The target is a topology modulation protein from Listeria, and the binder is a 78-residue minibinder. All structures and binding outcomes here come from computation, not experiment.

Target sequence: MPKLNIIGPPGSGKSTLARKLGKAIQISPTHLDALYFKPGWVETSKQELCEKVQQLILEKEDWIIEGNYTATWSMRFAEADLTVFLDLPRYTYFYRVLKRSLFSLGKVRPDSAPGCPERIDFSFYKYVLDYPKKRADILKRLAEIPDGKRIVLQSKLEIERFLIEYSETSN

Starting binder: QMSEEDLEILMKRTNKAYRIYKKSKSPKRKKRALKFLRKAYKKLAKEYGDDDVLDDDDFDDEEYEEFAKELDELDDDD

Co-folded model of the target and the binder:
Amino acid sequence: MPKLNIIGPPGSGKSTLARKLGKAIQISPTHLDALYFKPGWVETSKQELCEKVQQLILEKEDWIIEGNYTATWSMRFAEADLTVFLDLPRYTYFYRVLKRSLFSLGKVRPDSAPGCPERIDFSFYKYVLDYPKKRADILKRLAEIPDGKRIVLQSKLEIERFLIEYSETSN
Amino acid sequence: QMSEEDLEILMKRTNKAYRIYKKSKSPKRKKRALKFLRKAYKKLAKEYGDDDVLDDDDFDDEEYEEFAKELDELDDDD
Repeated sequence: MPKLNIIGPPGSGKSTLARKLGKAIQISPTHLDALYFKPGWVETSKQELCEKVQQLILEKEDWIIEGNYTATWSMRFAEADLTVFLDLPRYTYFYRVLKRSLFSLGKVRPDSAPGCPERIDFSFYKYVLDYPKKRADILKRLAEIPDGKRIVLQSKLEIERFLIEYSETSN
Repeated sequence: QMSEEDLEILMKRTNKAYRIYKKSKSPKRKKRALKFLRKAYKKLAKEYGDDDVLDDDDFDDEEYEEFAKELDELDDDD
């Protein structure tokens, strides 16, 4: 039974992939933003988030965990059957986040923390600008995972192919 | 296709426009900032072949470039 991580920058499609995989294998995905933020975008602590993730991993034999939150990576990478990194071109992240922000002002998305409407996020624009440096750090950390337990997907086509193949293998 | 340098300039401009949209006490300035963000999105959508619908309450090209110059004069936020 699968234990899956999905990581990648904001705008990479992590939440969408998590929901599609969850539907295909009938596992409700865990979105870390929903664990980290209280209503009104009030942050908890990284320690509190790590405790919740540890409890989830101990309690469930199957899981899909979507989100970066690098403080959670050691336990998630160690326990997962597969870690998926969505590594799309930087313009893709920017386009998707800007589109989402403009079209979804005031709405609450399923993958958002409860009571936190979608909004344009200043910090994400800075993240996208800094992405080449952050990408290098992510890849260095992923290299510590055995080849059979990690995959890097770099295009929409690769993501779609992965979803189809994974769904077929699970049947 | 947009160069990495042009993309970086656009990303910085959109970040600054969003700051104005959120922080300005001038309704006129907030409206101009939102119009800039919407036109920036349409320019990106045209380049990537995604023709999503936004209403037409946007800057014309001259207004867009004028506001872009105003944004370039602002300090980047740390």

The target site is largely helical, with an aromatic and aliphatic surface (Y91, F94, Y95, L98, L102, F103, F122, Y125, L129), basic residues R90, K99 and K126, and a loop bearing I120 and D121. The binder meets it with helix 1, helix 2 and the acidic loop that follows.

Each round mutates the parent, the best design so far. Mutated positions are the binder's, and the residues they contact are the target's. Mutations come in groups, so explanations are inferences.

Round 1. In helix 1, K12 has no steady contact and N15 touches F122 and Y125; in helix 2, Y48 touches Y91. After K12->R/N15->T/Y48->F, is predicted binding more or less avid?

Result: More avid, it seems, and this becomes the parent. R12 and T15 both reach L129, and F48 adds T92 and Y95. Broader nonpolar packing may outweigh the loss of binder E4's salt bridge to R90.

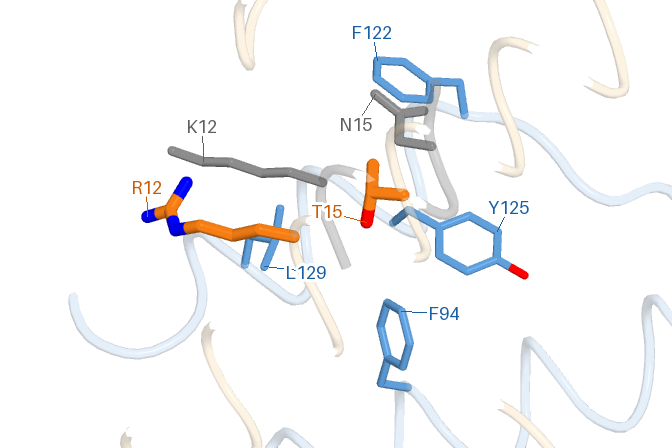
N15->T and K12->R near F122, Y125 and L129, with old side chains gray, new ones orange and target residues blue. These views use one predicted model apiece and draw its polar contacts as dashes; only those that persist from model to model count as bonds in the text.

Round 2. T15 contacts F122, Y125 and L129; Y41, in helix 2, spans Y95, L98, K99, L102 and F103; F48 meets Y91, T92 and Y95. True or false: T15->F/Y41->F/F48->Y would boost predicted affinity?

Result: False; it falls. F15 keeps only Y125 and F41 loses F103. Y48's hydrogen bond to the T92 backbone apparently cannot offset the thinner packing.

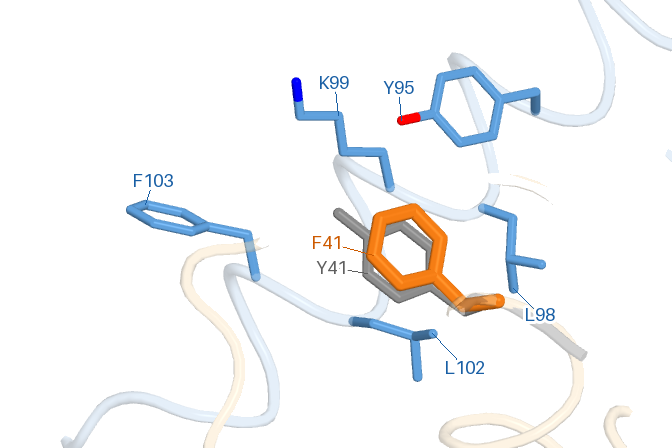
Y41->F beside Y95, L98, K99, L102 and F103.

Round 3. In helix 1, Y18 hydrogen-bonds to the I120 backbone and touches I120, D121, F122 and Y125, while R19 touches F122. F48 sits against Y91, T92 and Y95. Claim: Y18->F/R19->Y/F48->M and the parent bind about equally in the model. True or false?

Result: True, so the parent stays. Y19 and M48 preserve their contacts, but F18 retains only Y125, suggesting that Y18's hydrogen bond is dispensable.

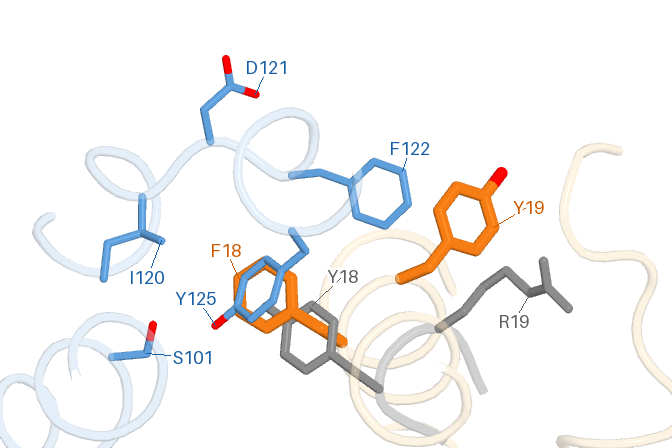
Y18->F and R19->Y near I120, D121, F122 and Y125.

Round 4. L34, in helix 2, grazes L102, Y41 spans Y95 to F103, and loop residue L54 touches L102 and F103. True or false: L34->Y/Y41->Q/L54->F is predicted to bind less tightly than the parent?

Result: True. Q41 holds only L98 and L102, F54 has no steady contact, and Y34 adds nothing. Less cover over this hydrophobic patch is the likely cost.

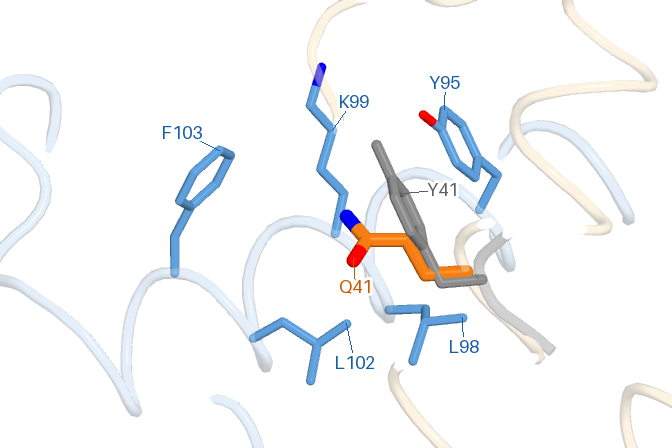
Y41->Q facing Y95, L98, K99, L102 and F103.

Round 5. E47, in helix 2, lacks a steady contact, while F48 meets Y91, T92 and Y95. What is your call on E47->H/F48->L: keep, cut or indifferent?

Result: Keep; predicted binding improves, giving a new parent. H47 packs against Y91, and L48 holds both tyrosines. A ring probably suits Y91 better than a carboxylate does.

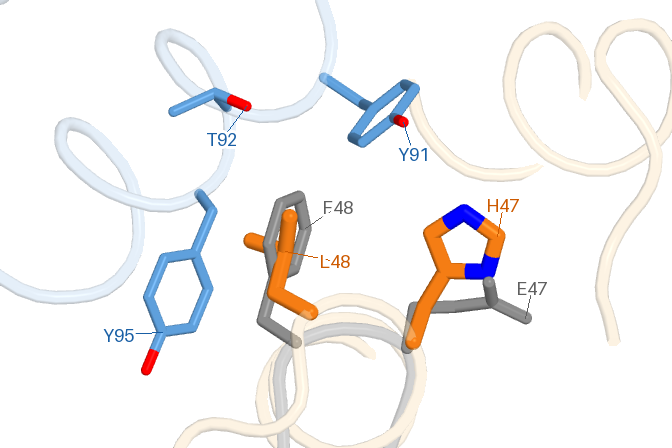
F48->L and E47->H near Y91, T92 and Y95.

Round 6. T14, in helix 1, rests on F94 and L98, and Y18 on D121, F122 and Y125. After T14->V/Y18->A, is modelled binding more or less avid?

Result: Apparently neither, and the parent stands. V14 adds Y125, the only partner A18 retains. Binder Y21 shifts from L105 to I120, so nearby packing may compensate for the missing ring.

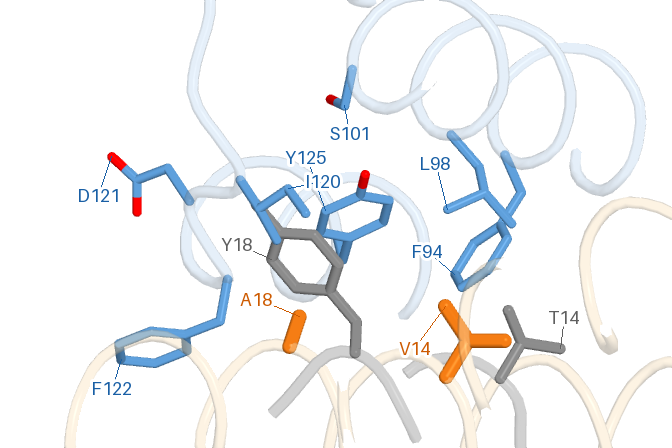
Y18->A and T14->V near F94, L98, F122 and Y125.

Round 7. T14 touches F94 and L98, A40 in helix 2 skims L98, and L54 touches L102. True or false: T14->V/A40->N/L54->F would raise computed affinity?

Result: False; it stays level. Valine, shaped like threonine, keeps the same partners, and N40 remains peripheral. F54 loses its contact at no evident cost.

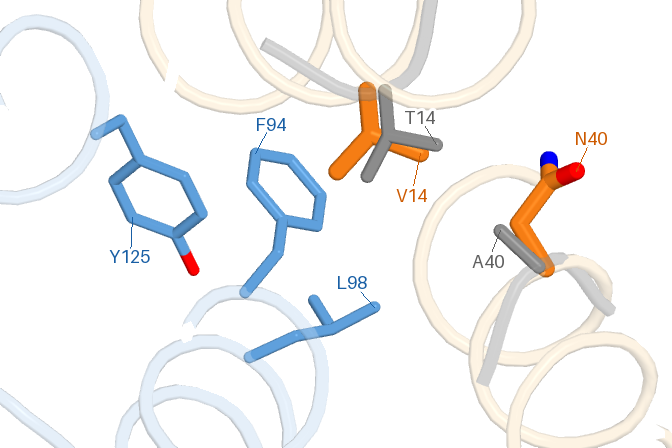
T14->V and A40->N near F94, L98 and Y125.

Round 8. Y41 lies across Y95, L98, K99 and L102, L48 touches Y91 and Y95, and loop residue D52 has no steady partner in this model. Claim: Y41->R/L48->A/D52->E matches the parent's predicted binding. True or false?

Result: True, roughly, so the parent remains. R41 keeps those partners, presumably through its long aliphatic stem. E52 gains a hydrogen bond to Y95 and a salt bridge to K99, perhaps offsetting A48's faint contact.

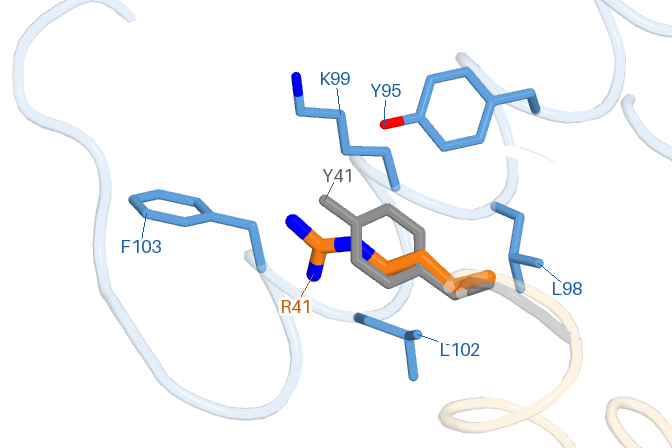
Y41->R against Y95, L98, K99 and L102.

Round 9. L7, in helix 1, touches Y91; L44, in helix 2, touches F94 and Y95; D52 is unengaged. True or false: L7->F/L44->Y/D52->E is expected to bind less tightly than the parent?

Result: True. F7 keeps Y91, Y44 adds L98 and E52 pairs with K99, although binder M11 loses Y91. The contacts do not readily explain the decline.

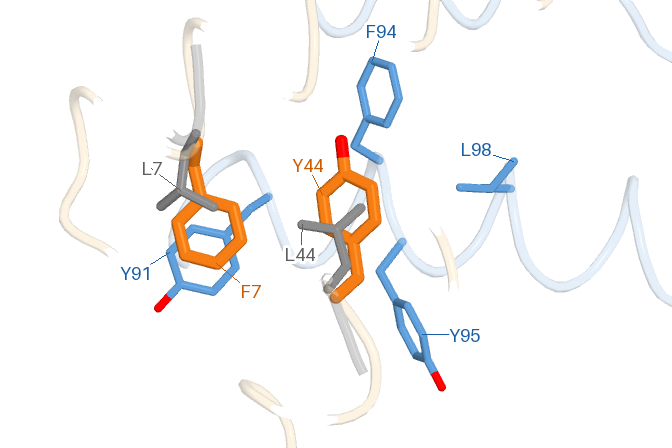
L44->Y and L7->F near Y91, F94, Y95 and L98.

Round 10. T14 sits on F94 and L98, Y21 in helix 1 on L105, and A45 in helix 2 on Y95. Keep, cut or indifferent on T14->E/Y21->E/A45->P?

Result: Cut; predicted binding worsens sharply, and the model cannot place the binder reliably. Charges against nonpolar residues and a proline within a helix are all plausible causes.

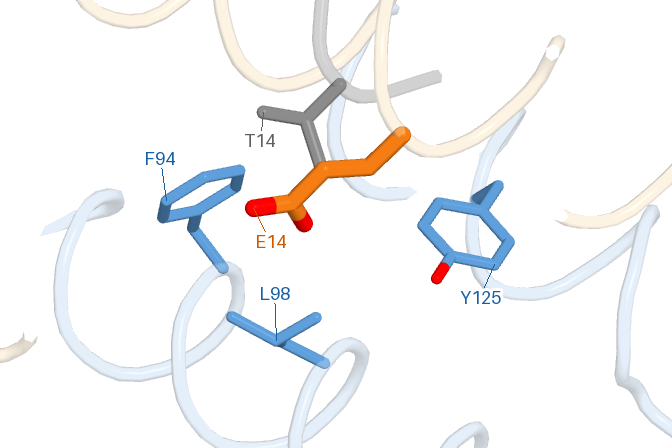
T14->E near F94, L98 and Y125.

Round 11. In helix 1, E5 has no steady contact, Y18 touches D121, F122 and Y125, and K22 brushes E118. After E5->K/Y18->A/K22->E, is predicted binding more or less avid?

Result: More avid, it seems, and this becomes the parent. K5 stays unengaged and A18 touches only Y125. E22 hydrogen-bonds to the F122 backbone despite the like charge of nearby D121, and binder Y21 reaches I120. Y18->A also appeared in the level round 6, so it may help only by making room for E22.

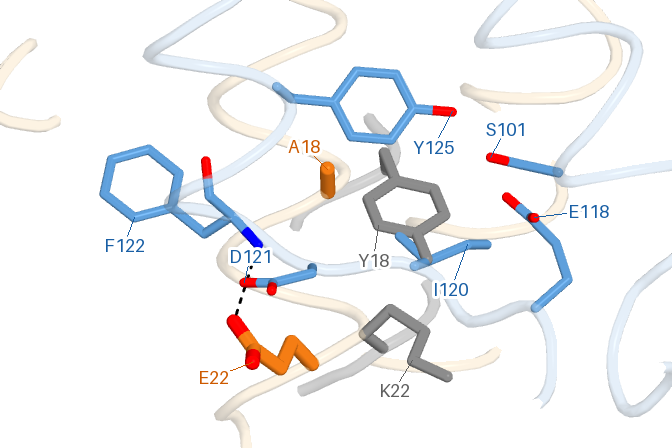
Y18->A and K22->E near E118, I120, D121, F122 and Y125.

Round 12. A18 touches Y125, and A45 touches Y95. True or false: A18->N/A45->L would strengthen predicted affinity?

Result: False; it drops steeply, and the binder docks differently. N18 only skims I120, while L45 meets Y95, L98, K99 and L102. Leucine may be too large for the original arrangement.

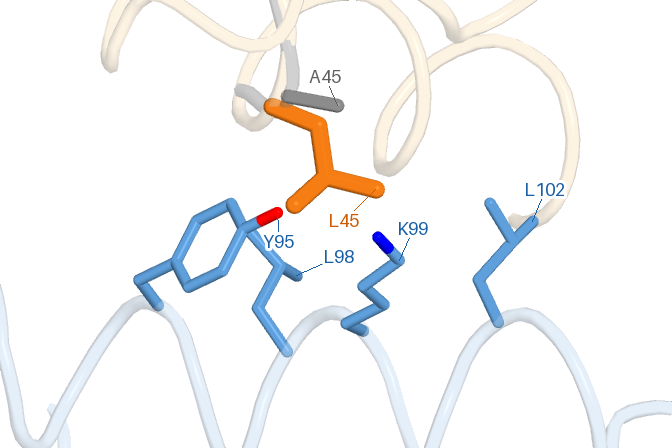
A45->L near Y95, L98, K99 and L102, with the old binder laid onto the new pose.

Round 13. Y21 touches I120, A45 touches Y95, and L48 touches Y91 and Y95. Claim: Y21->A/A45->F/L48->Y and the parent have about equal computed affinity. True or false?

Result: False; the variant is predicted to bind worse. A21 keeps I120 and Y48 hydrogen-bonds to the Y91 and T92 backbone, but F45 hardly reaches Y95. Bulk at 45 again looks like a poor fit.

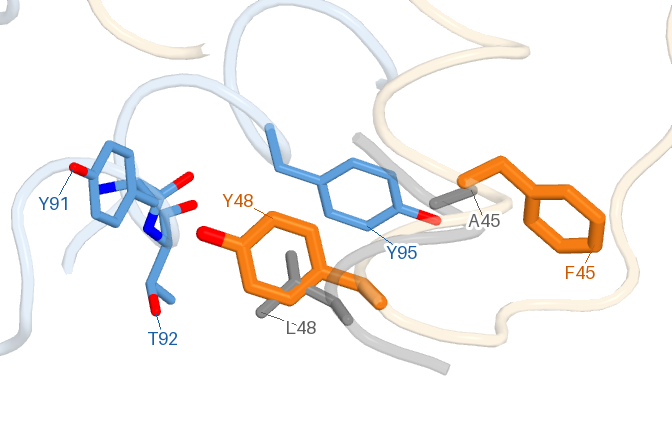
L48->Y and A45->F near Y91, T92 and Y95.

Round 14. A18 touches Y125. In the loop, D50 hydrogen-bonds to Y95, D52 now touches F103, and both form salt bridges with K99. True or false: A18->F/D50->S/D52->E binds less tightly than the parent in the model?

Result: True. F18 spreads over S101, I120, D121, F122 and Y125, but binder E22 loses its backbone hydrogen bond. S50 gives up its salt bridge, and E52 loses F103. These losses may outweigh the added packing.

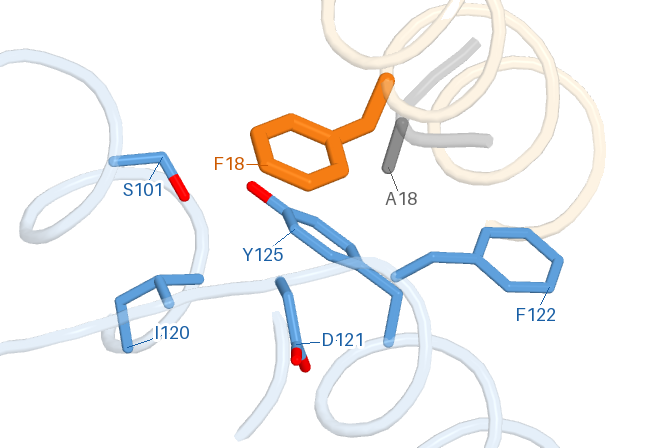
A18->F among S101, I120, D121, F122 and Y125.

Round 15. A18 touches Y125, R19 touches F122, and Y41 spans Y95 to F103. Keep, cut or indifferent on A18->M/R19->I/Y41->M?

Result: Cut; predicted binding worsens. I19 keeps F122 and M41 loses F103. M18 gains L98, I120 and F122, but may displace its neighbours, since binder T15 loses F122 and Y21 loses I120.

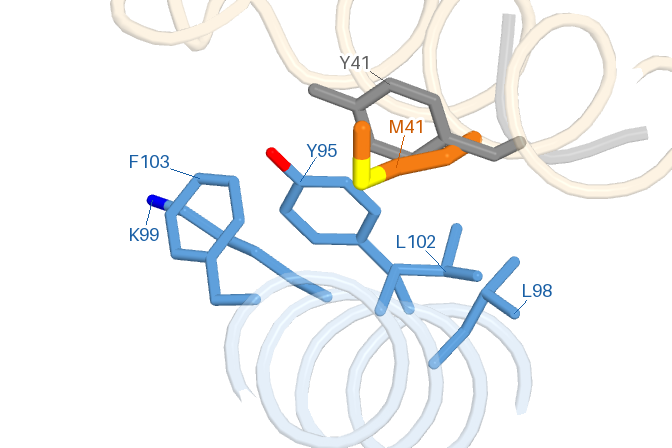
Y41->M beside Y95, L98, K99, L102 and F103.

Round 16. E8, in helix 1, pairs with R90, R19 touches F122, and D50 engages Y95 and K99. After E8->R/R19->Q/D50->R, is modelled binding more or less avid?

Result: Less avid, it seems. Q19 keeps F122, but both salt bridges vanish, and R50 lies near the like-charged K156. Positive charge probably suits these basic surroundings poorly.

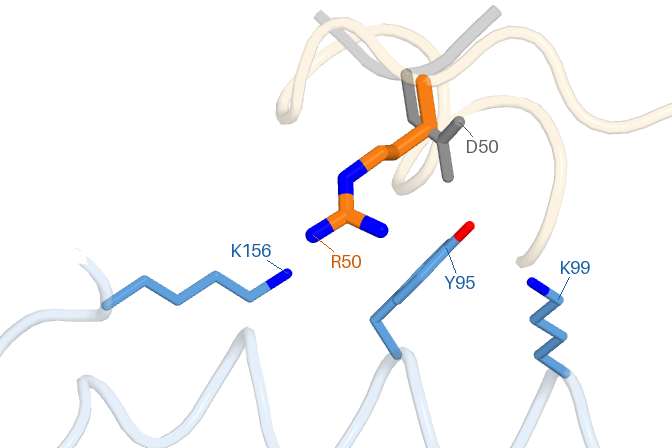
D50->R near Y95, K99 and K156.

The best design comes from round 11 and carries K12->R/N15->T from round 1, E47->H/F48->L from round 5, and E5->K/Y18->A/K22->E. Its interface is confidently modelled, and its predicted binding is far better than the start's.

Final binder: QMSEKDLEILMRRTTKAARIYEKSKSPKRKKRALKFLRKAYKKLAKHLGDDDVLDDDDFDDEEYEEFAKELDELDDDD

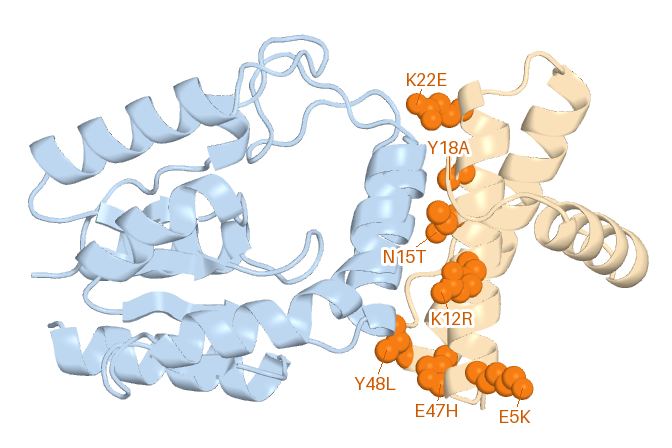
The final complex, with the target pale blue, the binder pale orange and side chains that differ from the start as orange spheres.

What does this target want? The predictions favor broad nonpolar packing edged by acids. On binder helix 1, M11 and a compact threonine or valine at 14 cover F94, T15 meets F122, Y125 and L129, and a small residue at 18 accompanies E22's backbone hydrogen bond. On helix 2, position 41 needs reach across Y95 to F103, supplied by tyrosine or possibly arginine; 45 favors alanine; and H47 and L48 cover Y91. Acids at 8, 50 and 52 complement R90 and K99.

Although no mutation was tested alone, the predictions argue against bulk or proline at 45, charge at 14, enlarging 18 once E22 is present, tyrosine at 48, and removing or reversing the acids that face the target's basic residues.